User: The target is a glucuronosyltransferase from Meloidogyne enterolobii.

Target sequence: MIEHFSVDPNTKFFISHCGQNSLTEAIYAGVPLICIPNMVDQFLNASLVEHLGIGIYVSLVWRDNENKAHRNPNFEVEFINAVAEMFKEGNRYQQAITELRDKILSNYNNGFTAKNVFLQTIKSVVGV

Starting nanobody, numbered sequentially: QVQLQESGGGLVQPGGSLRLSCTASESISSLRSMGWYRQISGKERELVARIRGRNGIIDYSDSVKGRFTITRDNTKNTVYLQMNSLKRGDTAVYYCNAQVIRGGIPTAIWGQGTQVTVSS

Here is the predicted structure of the unmutated complex.
Amino acid sequence: MIEHFSVDPNTKFFISHCGQNSLTEAIYAGVPLICIPNMVDQFLNASLVEHLGIGIYVSLVWRDNENKAHRNPNFEVEFINAVAEMFKEGNRYQQAITELRDKILSNYNNGFTAKNVFLQTIKSVVGV
Amino acid sequence: QVQLQESGGGLVQPGGSLRLSCTASESISSLRSMGWYRQISGKERELVARIRGRNGIIDYSDSVKGRFTITRDNTKNTVYLQMNSLKRGDTAVYYCNAQVIRGGIPTAIWGQGTQVTVSS
Repeated sequence: MIEHFSVDPNTKFFISHCGQNSLTEAIYAGVPLICIPNMVDQFLNASLVEHLGIGIYVSLVWRDNENKAHRNPNFEVEFINAVAEMFKEGNRYQQAITELRDKILSNYNNGFTAKNVFLQTIKSVVGV
Repeated sequence: QVQLQESGGGLVQPGGSLRLSCTASESISSLRSMGWYRQISGKERELVARIRGRNGIIDYSDSVKGRFTITRDNTKNTVYLQMNSLKRGDTAVYYCNAQVIRGGIPTAIWGQGTQVTVSS
């Protein structure tokens, strides 16, 4: 489920679990994300959002050296800091997501299918 | 596997300063984060300061805010913790910590720990 406050041109960021639909919608809207995943594909999407610089990944969990999962005791501090970062001037998240959207739209103009355009554009930006 | 090498601990009087350093065996810009946790005797390990490798977001615990400063030098793969205005309550083992992403989930890597003792 996408969680956002409103669909208007002044929206600064979305807060989401970052499922595939939410990620797709945020990219086409040109609105950066704060990702708080709680399921397998959401974790992967959140790490991608972080890697692309189009948002901030705030994790509920972390793993130790033995791959055992733990609750993140610093979640609240990390979330507060993520919100503050989204309001900083010069933070670059808005520019990064706009650039990604423009690349995706450019590939549509070159006749590629919608699904392949989205995935291949992201793969080329990540370098895979 | 990423290796972390800490230094800079020791004995200091209240009001004094220490600088911790931690060097990673890989580029710190490829790590999700680096920073320090501490373990005060009889308590669980707690965050002190952390800097995220890609976006540079810094997290401080409330107990050290304004007194401790974390910085990084990407060319040396090193993060520093400048600890000023030290108090007896800052006495702890300080652990360098890094995070990497495995399967989308932050995974912790720990240094060996360095003792900081604030005592007159």

Advisor: All structures here are modeled, and every statement about binding is a prediction drawn from them, not a measurement.

User: With the starting nanobody as the template, what does G104->V do? This CDR3 glycine hydrogen-bonds through its backbone to target Y57.

Advisor: Predicted binding is sharply reduced. The mutant has no reliable pose, so its contacts cannot be read. The loop may need glycine's small size or backbone freedom here.

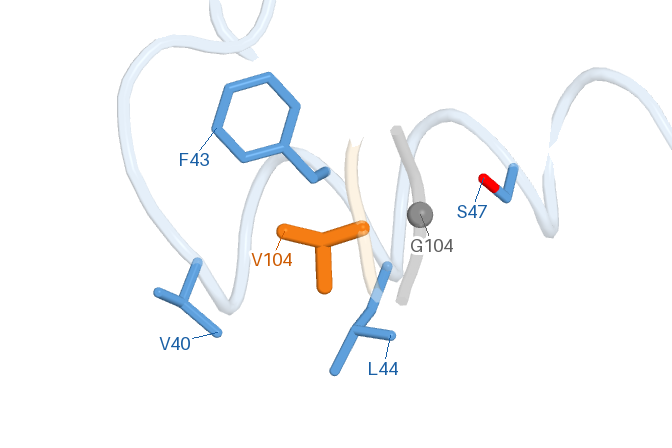
G104->V near target V40, F43, L44 and S47, with the old side chain gray, the new one orange and target residues blue. Only one of the repeated predictions is pictured each time, with dashes for its possible hydrogen bonds; the text counts only contacts that most of the models share.

User: What about R52->M in CDR2? The arginine hydrogen-bonds to the backbone of target Y57.

Advisor: The mutant ranks level with the template, which stays. Methionine cannot make that bond and only grazes target E50, while binder Y37 gains contact with target W62. The bond seems dispensable.

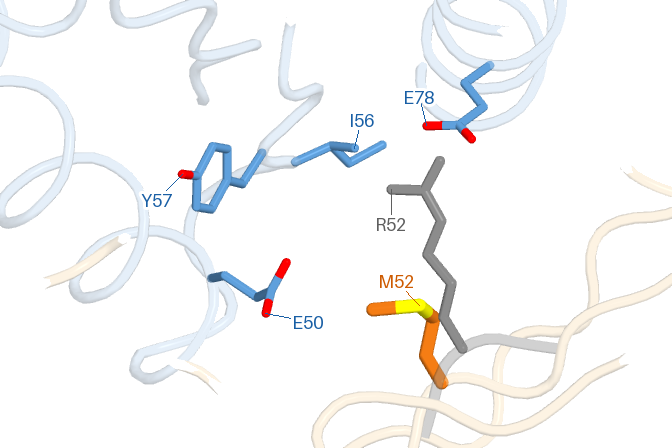
R52->M with target E50, I56, Y57 and E78.

User: Binder R54 rests against target H51 and hydrogen-bonds to its backbone. How does R54->F fare?

Advisor: Predicted binding is essentially unchanged. Phenylalanine still lies against target H51, and binder R52 gains a salt bridge to target E85, possibly offsetting the lost bond.

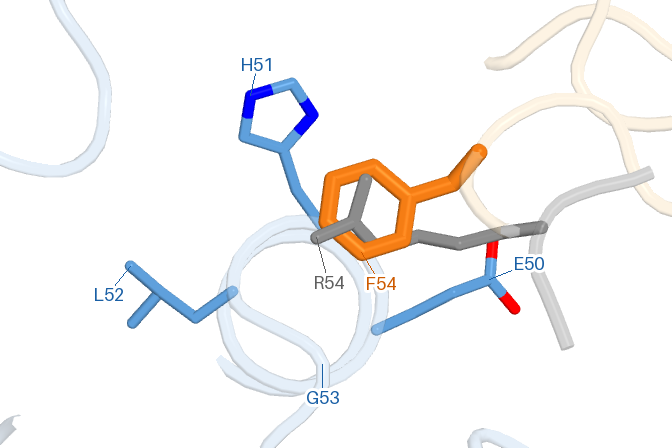
R54->F with target E50, H51, L52 and G53.

User: Suppose G104->D is paired with T107->N. The glycine bonds to target Y57, and the threonine leans on target R63.

Advisor: This mutant underperforms in silico. Binder D104 keeps the backbone bond, touches target F43 and forms a salt bridge with target R63, while binder N107 adds a hydrogen bond to target N67. These gains may not repay the loss of glycine, though either mutation could be responsible.

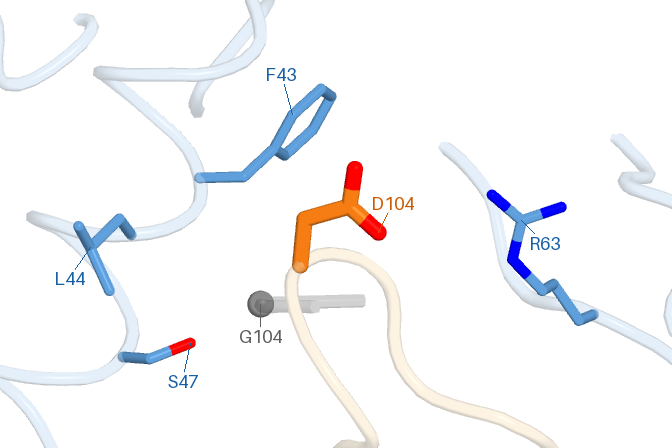
G104->D with target F43, L44, S47 and R63.

User: In CDR2, D59 hydrogen-bonds to target N81 but sits near the like charge of target E78. What happens with D59->R?

Advisor: It comes out behind in the prediction. Arginine only brushes target V77 and N81, and binder R50 loses its salt bridge to target E78. The long cationic side chain probably fits poorly near R50.

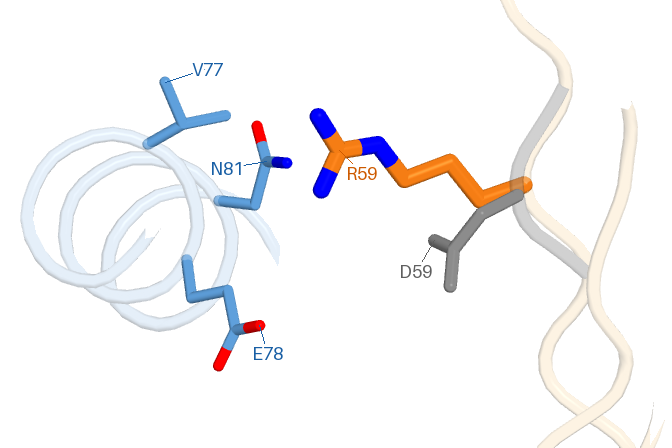
D59->R with target V77, E78 and N81, the old binder overlaid on the new pose.

User: And D59->G, removing the side chain that bonds to target N81?

Advisor: That ranks lower than the template. Glycine makes no lasting contact, and binder I57 comes away from target I56 and E85. A side chain at 59 may help seat CDR2.

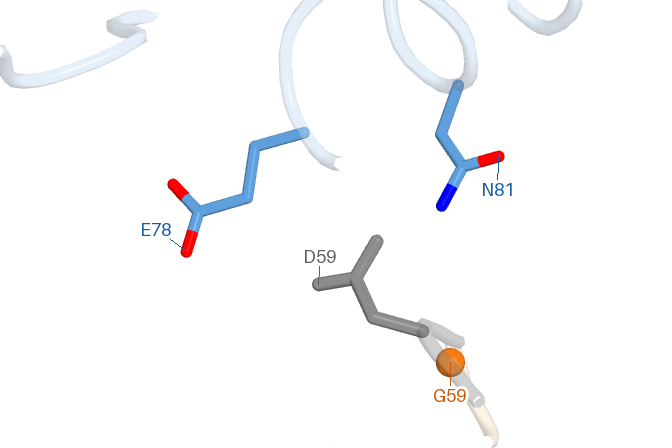
D59->G with target E78 and N81.

User: What if that aspartate beside target E78 and N81 turns hydrophobic, with D59->M?

Advisor: The prediction is about even, so the template stays. Methionine lies along target V77, E78 and N81, and this packing plausibly substitutes for the hydrogen bond.

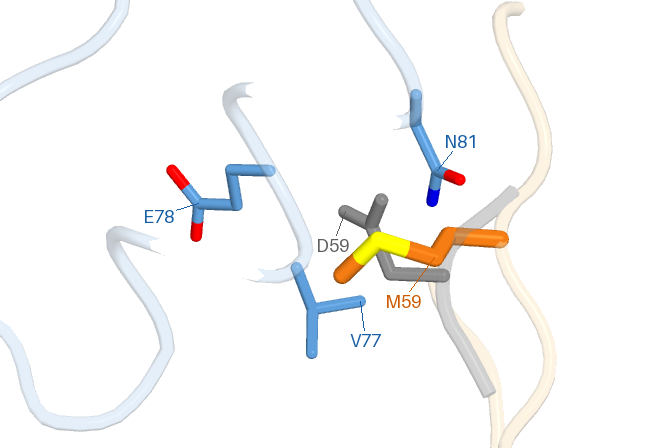
D59->M with target V77, E78 and N81.

User: How about T107->A with A108->D? The threonine contacts target R63, and the alanine touches target W62 and pairs backbones with R63.

Advisor: Predicted binding is reduced. Binder D108 keeps alanine's contacts, but A107 hardly reaches target R63, and binder R102 loses its backbone bond to that residue. Thinner packing or a charge against the tryptophan could explain it.

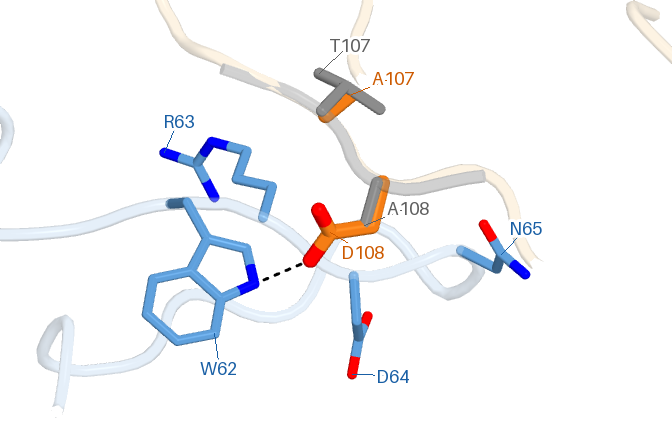
T107->A and A108->D with target W62, R63, D64 and N65.

User: Binder R50, in CDR2, lies against target E78 and forms a salt bridge with it. What does R50->N give?

Advisor: It outperforms the template in silico and takes its place. Asparagine has no stable target contact, but binder Y37 and Q99 now meet target W62, and Y37 hydrogen-bonds to target N74. Removing the long arginine may let this face settle closer, outweighing the salt bridge.

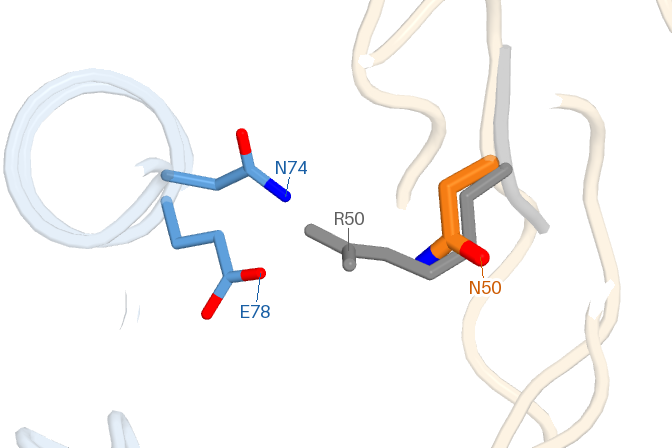
R50->N with target N74 and E78.

User: On that template, consider I57->N plus A108->Y. The isoleucine sits against target I56 and E85, and the alanine against target W62 and the R63 backbone.

Advisor: The mutant falls far behind in the prediction. Binder N57 trades its packing for a hydrogen bond to target Y93. Binder Y108 keeps alanine's contacts, but Y37 and Q99 lose target W62. Tyrosine may crowd them out, although the lost hydrophobic contact at 57 could matter as much.

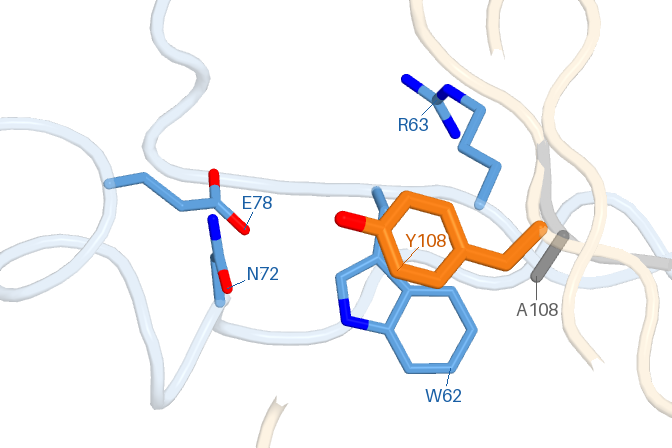
A108->Y with target W62, R63, N72 and E78.

User: What does G104->S do to the glycine that bonds with target Y57?

Advisor: It ranks much lower. Serine touches target V40 and F43, and the backbone bond is gone. Even a small side chain appears to displace the loop.

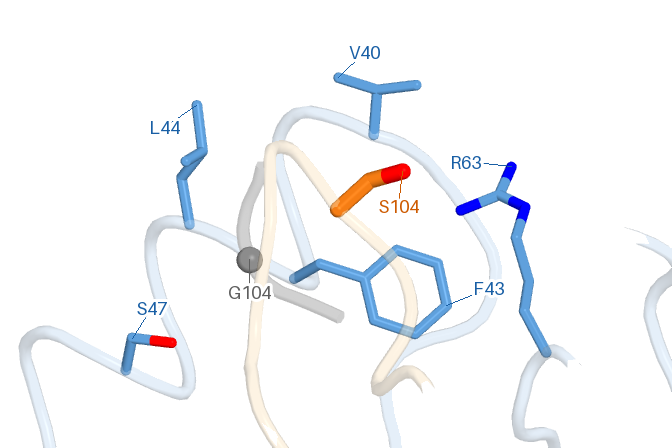
G104->S with target V40, F43, L44, S47 and R63.

User: And G103->P together with G104->R? The first glycine skims target F43 and L44, and the second bonds to target Y57.

Advisor: Predicted binding is greatly reduced. Proline makes no persistent contact, and arginine reaches target L44 without the bond to Y57. Replacing both glycines probably restricts the turn, though their shares cannot be separated.

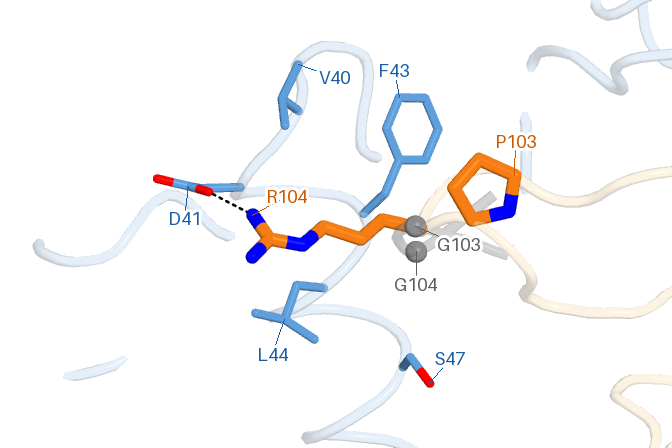
G103->P and G104->R with target V40, D41, F43, L44 and S47.

User: How does D59->T with G103->I compare? The aspartate bonds to target N81, and the glycine lightly touches target F43 and L44.

Advisor: It underperforms in silico. Threonine keeps the bond and adds target V77, while isoleucine gains no real packing. Binder R32 loses its salt bridge to target E50, which may contribute, but neither mutation is isolated.

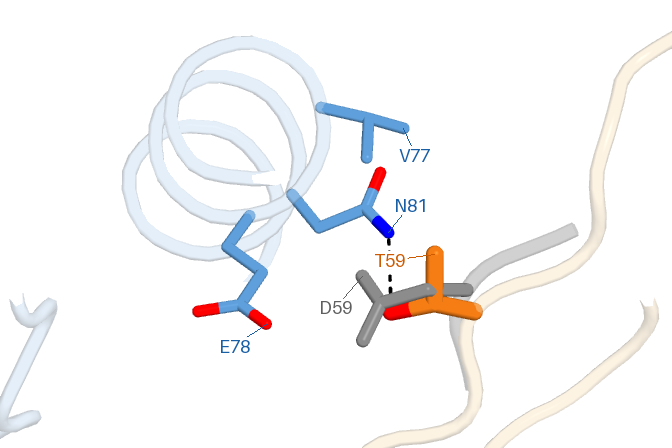
D59->T with target V77, E78 and N81.

User: What about D59->H and R102->F? The aspartate bonds to target N81, and the arginine only just reaches target R63.

Advisor: The mutant ranks far below the template. Histidine touches target N81 without the hydrogen bond, and phenylalanine stays marginal at target R63. Such small contact changes do not explain so large a drop.

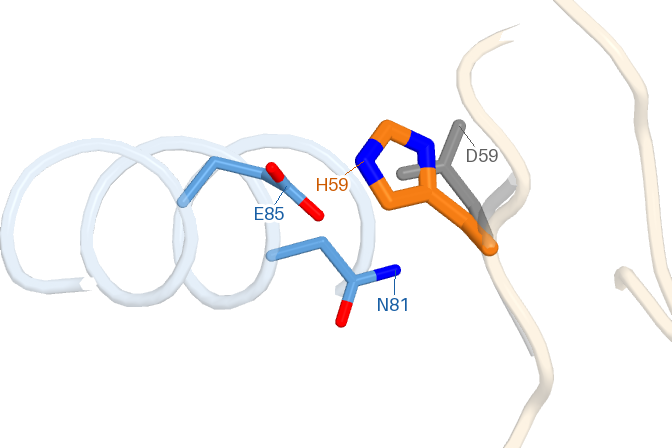
D59->H with target N81 and E85, the old binder overlaid on the new pose.

User: Take G104->D with I105->L. The glycine bonds to target Y57, and the isoleucine lies against target F43 and R63.

Advisor: This comes out well behind in the prediction. Leucine adds target V61, and aspartate touches target F43 and pairs with R63. However, the bond to target Y57 disappears, as does the salt bridge from binder R32 to target E50. Given the other mutants at 104, losing glycine is the likelier cause.

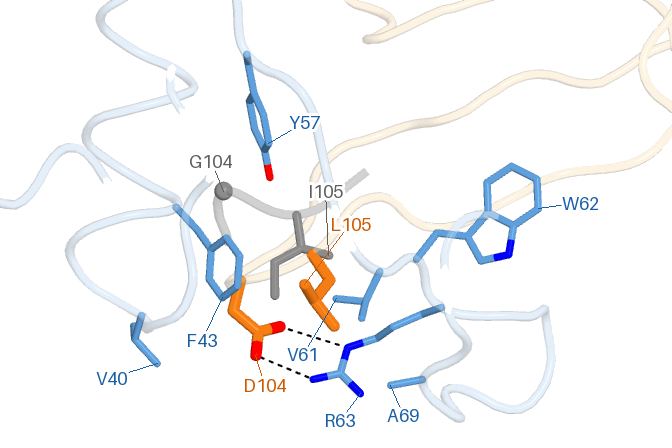
G104->D and I105->L with target F43, Y57, V61 and R63.

User: Binder R54 still rests on target H51. What follows from R54->S?

Advisor: Predicted binding hardly moves, and the template is kept. Serine merely grazes target E50. With phenylalanine also tolerated, this position seems to contribute little.

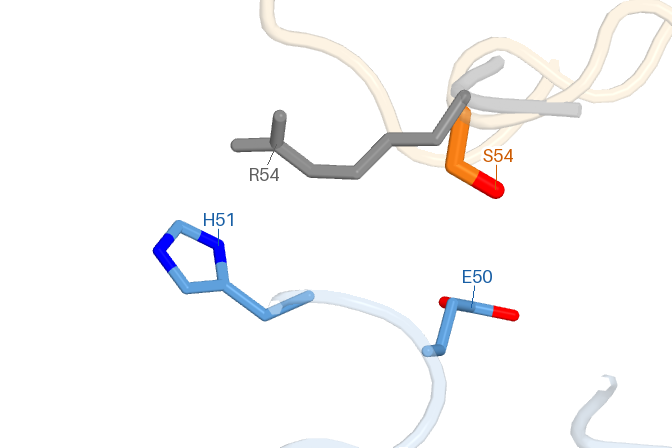
R54->S with target E50 and H51.

User: What of N55->D with I105->F? The asparagine faintly touches target I56, E85, R92 and Y93, and the isoleucine contacts target F43 and R63.

Advisor: The pair comes out ahead in the prediction and becomes the template. Binder D55 forms a salt bridge with target R92, despite the nearby negative charge of E85. Binder F105 spans target F43, V61 and R63, and binder I101 gains target Y57. Charge pairing and broader hydrophobic packing may both help, but neither can be credited alone.

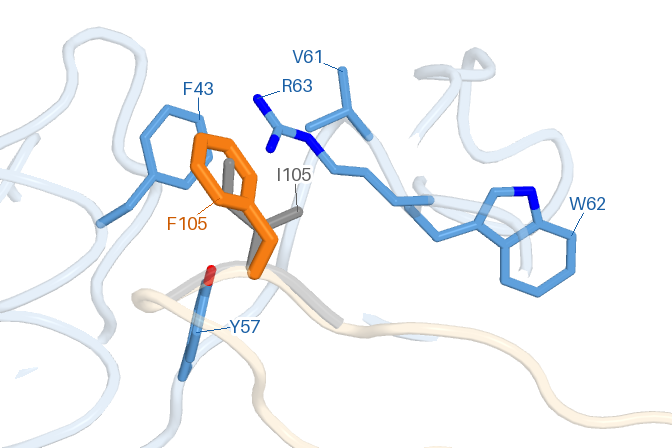
I105->F with target F43, Y57, V61, W62 and R63.

User: And R102->N with P106->F? The arginine brushes target N65, while the proline sits against target Y57 and S59 and pairs backbones with target R63.

Advisor: The mutant underperforms badly in silico. Asparagine has no steady contact. Phenylalanine keeps proline's contacts and adds target W62, yet binder R52 leaves target E78 for E50. Proline's rigidity may hold the loop in shape, though the mutation at 102 could also be costly.

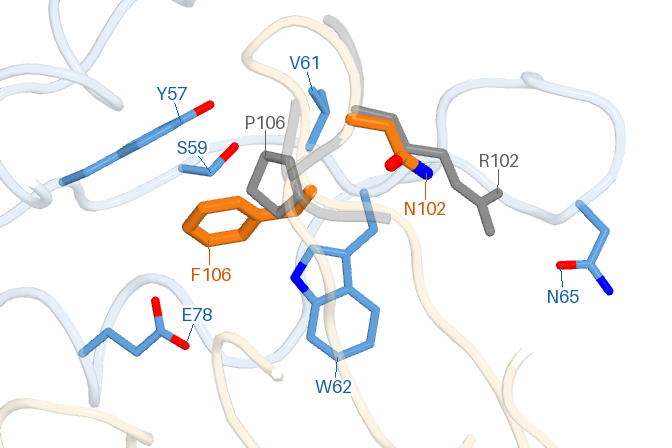
R102->N and P106->F with target Y57, S59, W62 and N65.

User: Which design is best overall?

Advisor: The one carrying R50->N, N55->D and I105->F. It ranks far above the starting nanobody, and its interface is predicted with confidence.

Final sequence: QVQLQESGGGLVQPGGSLRLSCTASESISSLRSMGWYRQISGKERELVANIRGRDGIIDYSDSVKGRFTITRDNTKNTVYLQMNSLKRGDTAVYYCNAQVIRGGFPTAIWGQGTQVTVSS

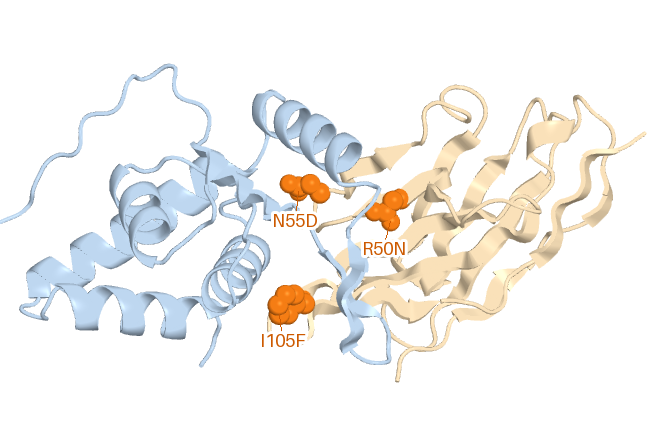
The final complex, with the target pale blue, the binder pale orange and side chains that differ from the start as orange spheres.

User: What does this target want from a binder?

Advisor: The predictions favor a CDR3 fitted to target F43, Y57 and V61 through R63. That means glycine at 104, a large hydrophobic residue such as phenylalanine at 105, and probably proline at 106 and a small residue at 108, both pairing backbones with target R63. Binder Y37, Q99 and W110 gather around target W62, and binder R32 supplies a positive charge for target E50.

In CDR2, they favor the shorter asparagine over arginine at 50, and probably aspartate at 55 for target R92 and a hydrophobic residue at 57 against target I56. Position 59 suits aspartate or methionine beside target N81, while 52 and 54 tolerate the substitutions tried.

They disfavor any replacement tried for binder G104, arginine or glycine at 59 and, less certainly, bulk or charge at 108. An extra salt bridge is not predicted to help when it costs the loop its fit.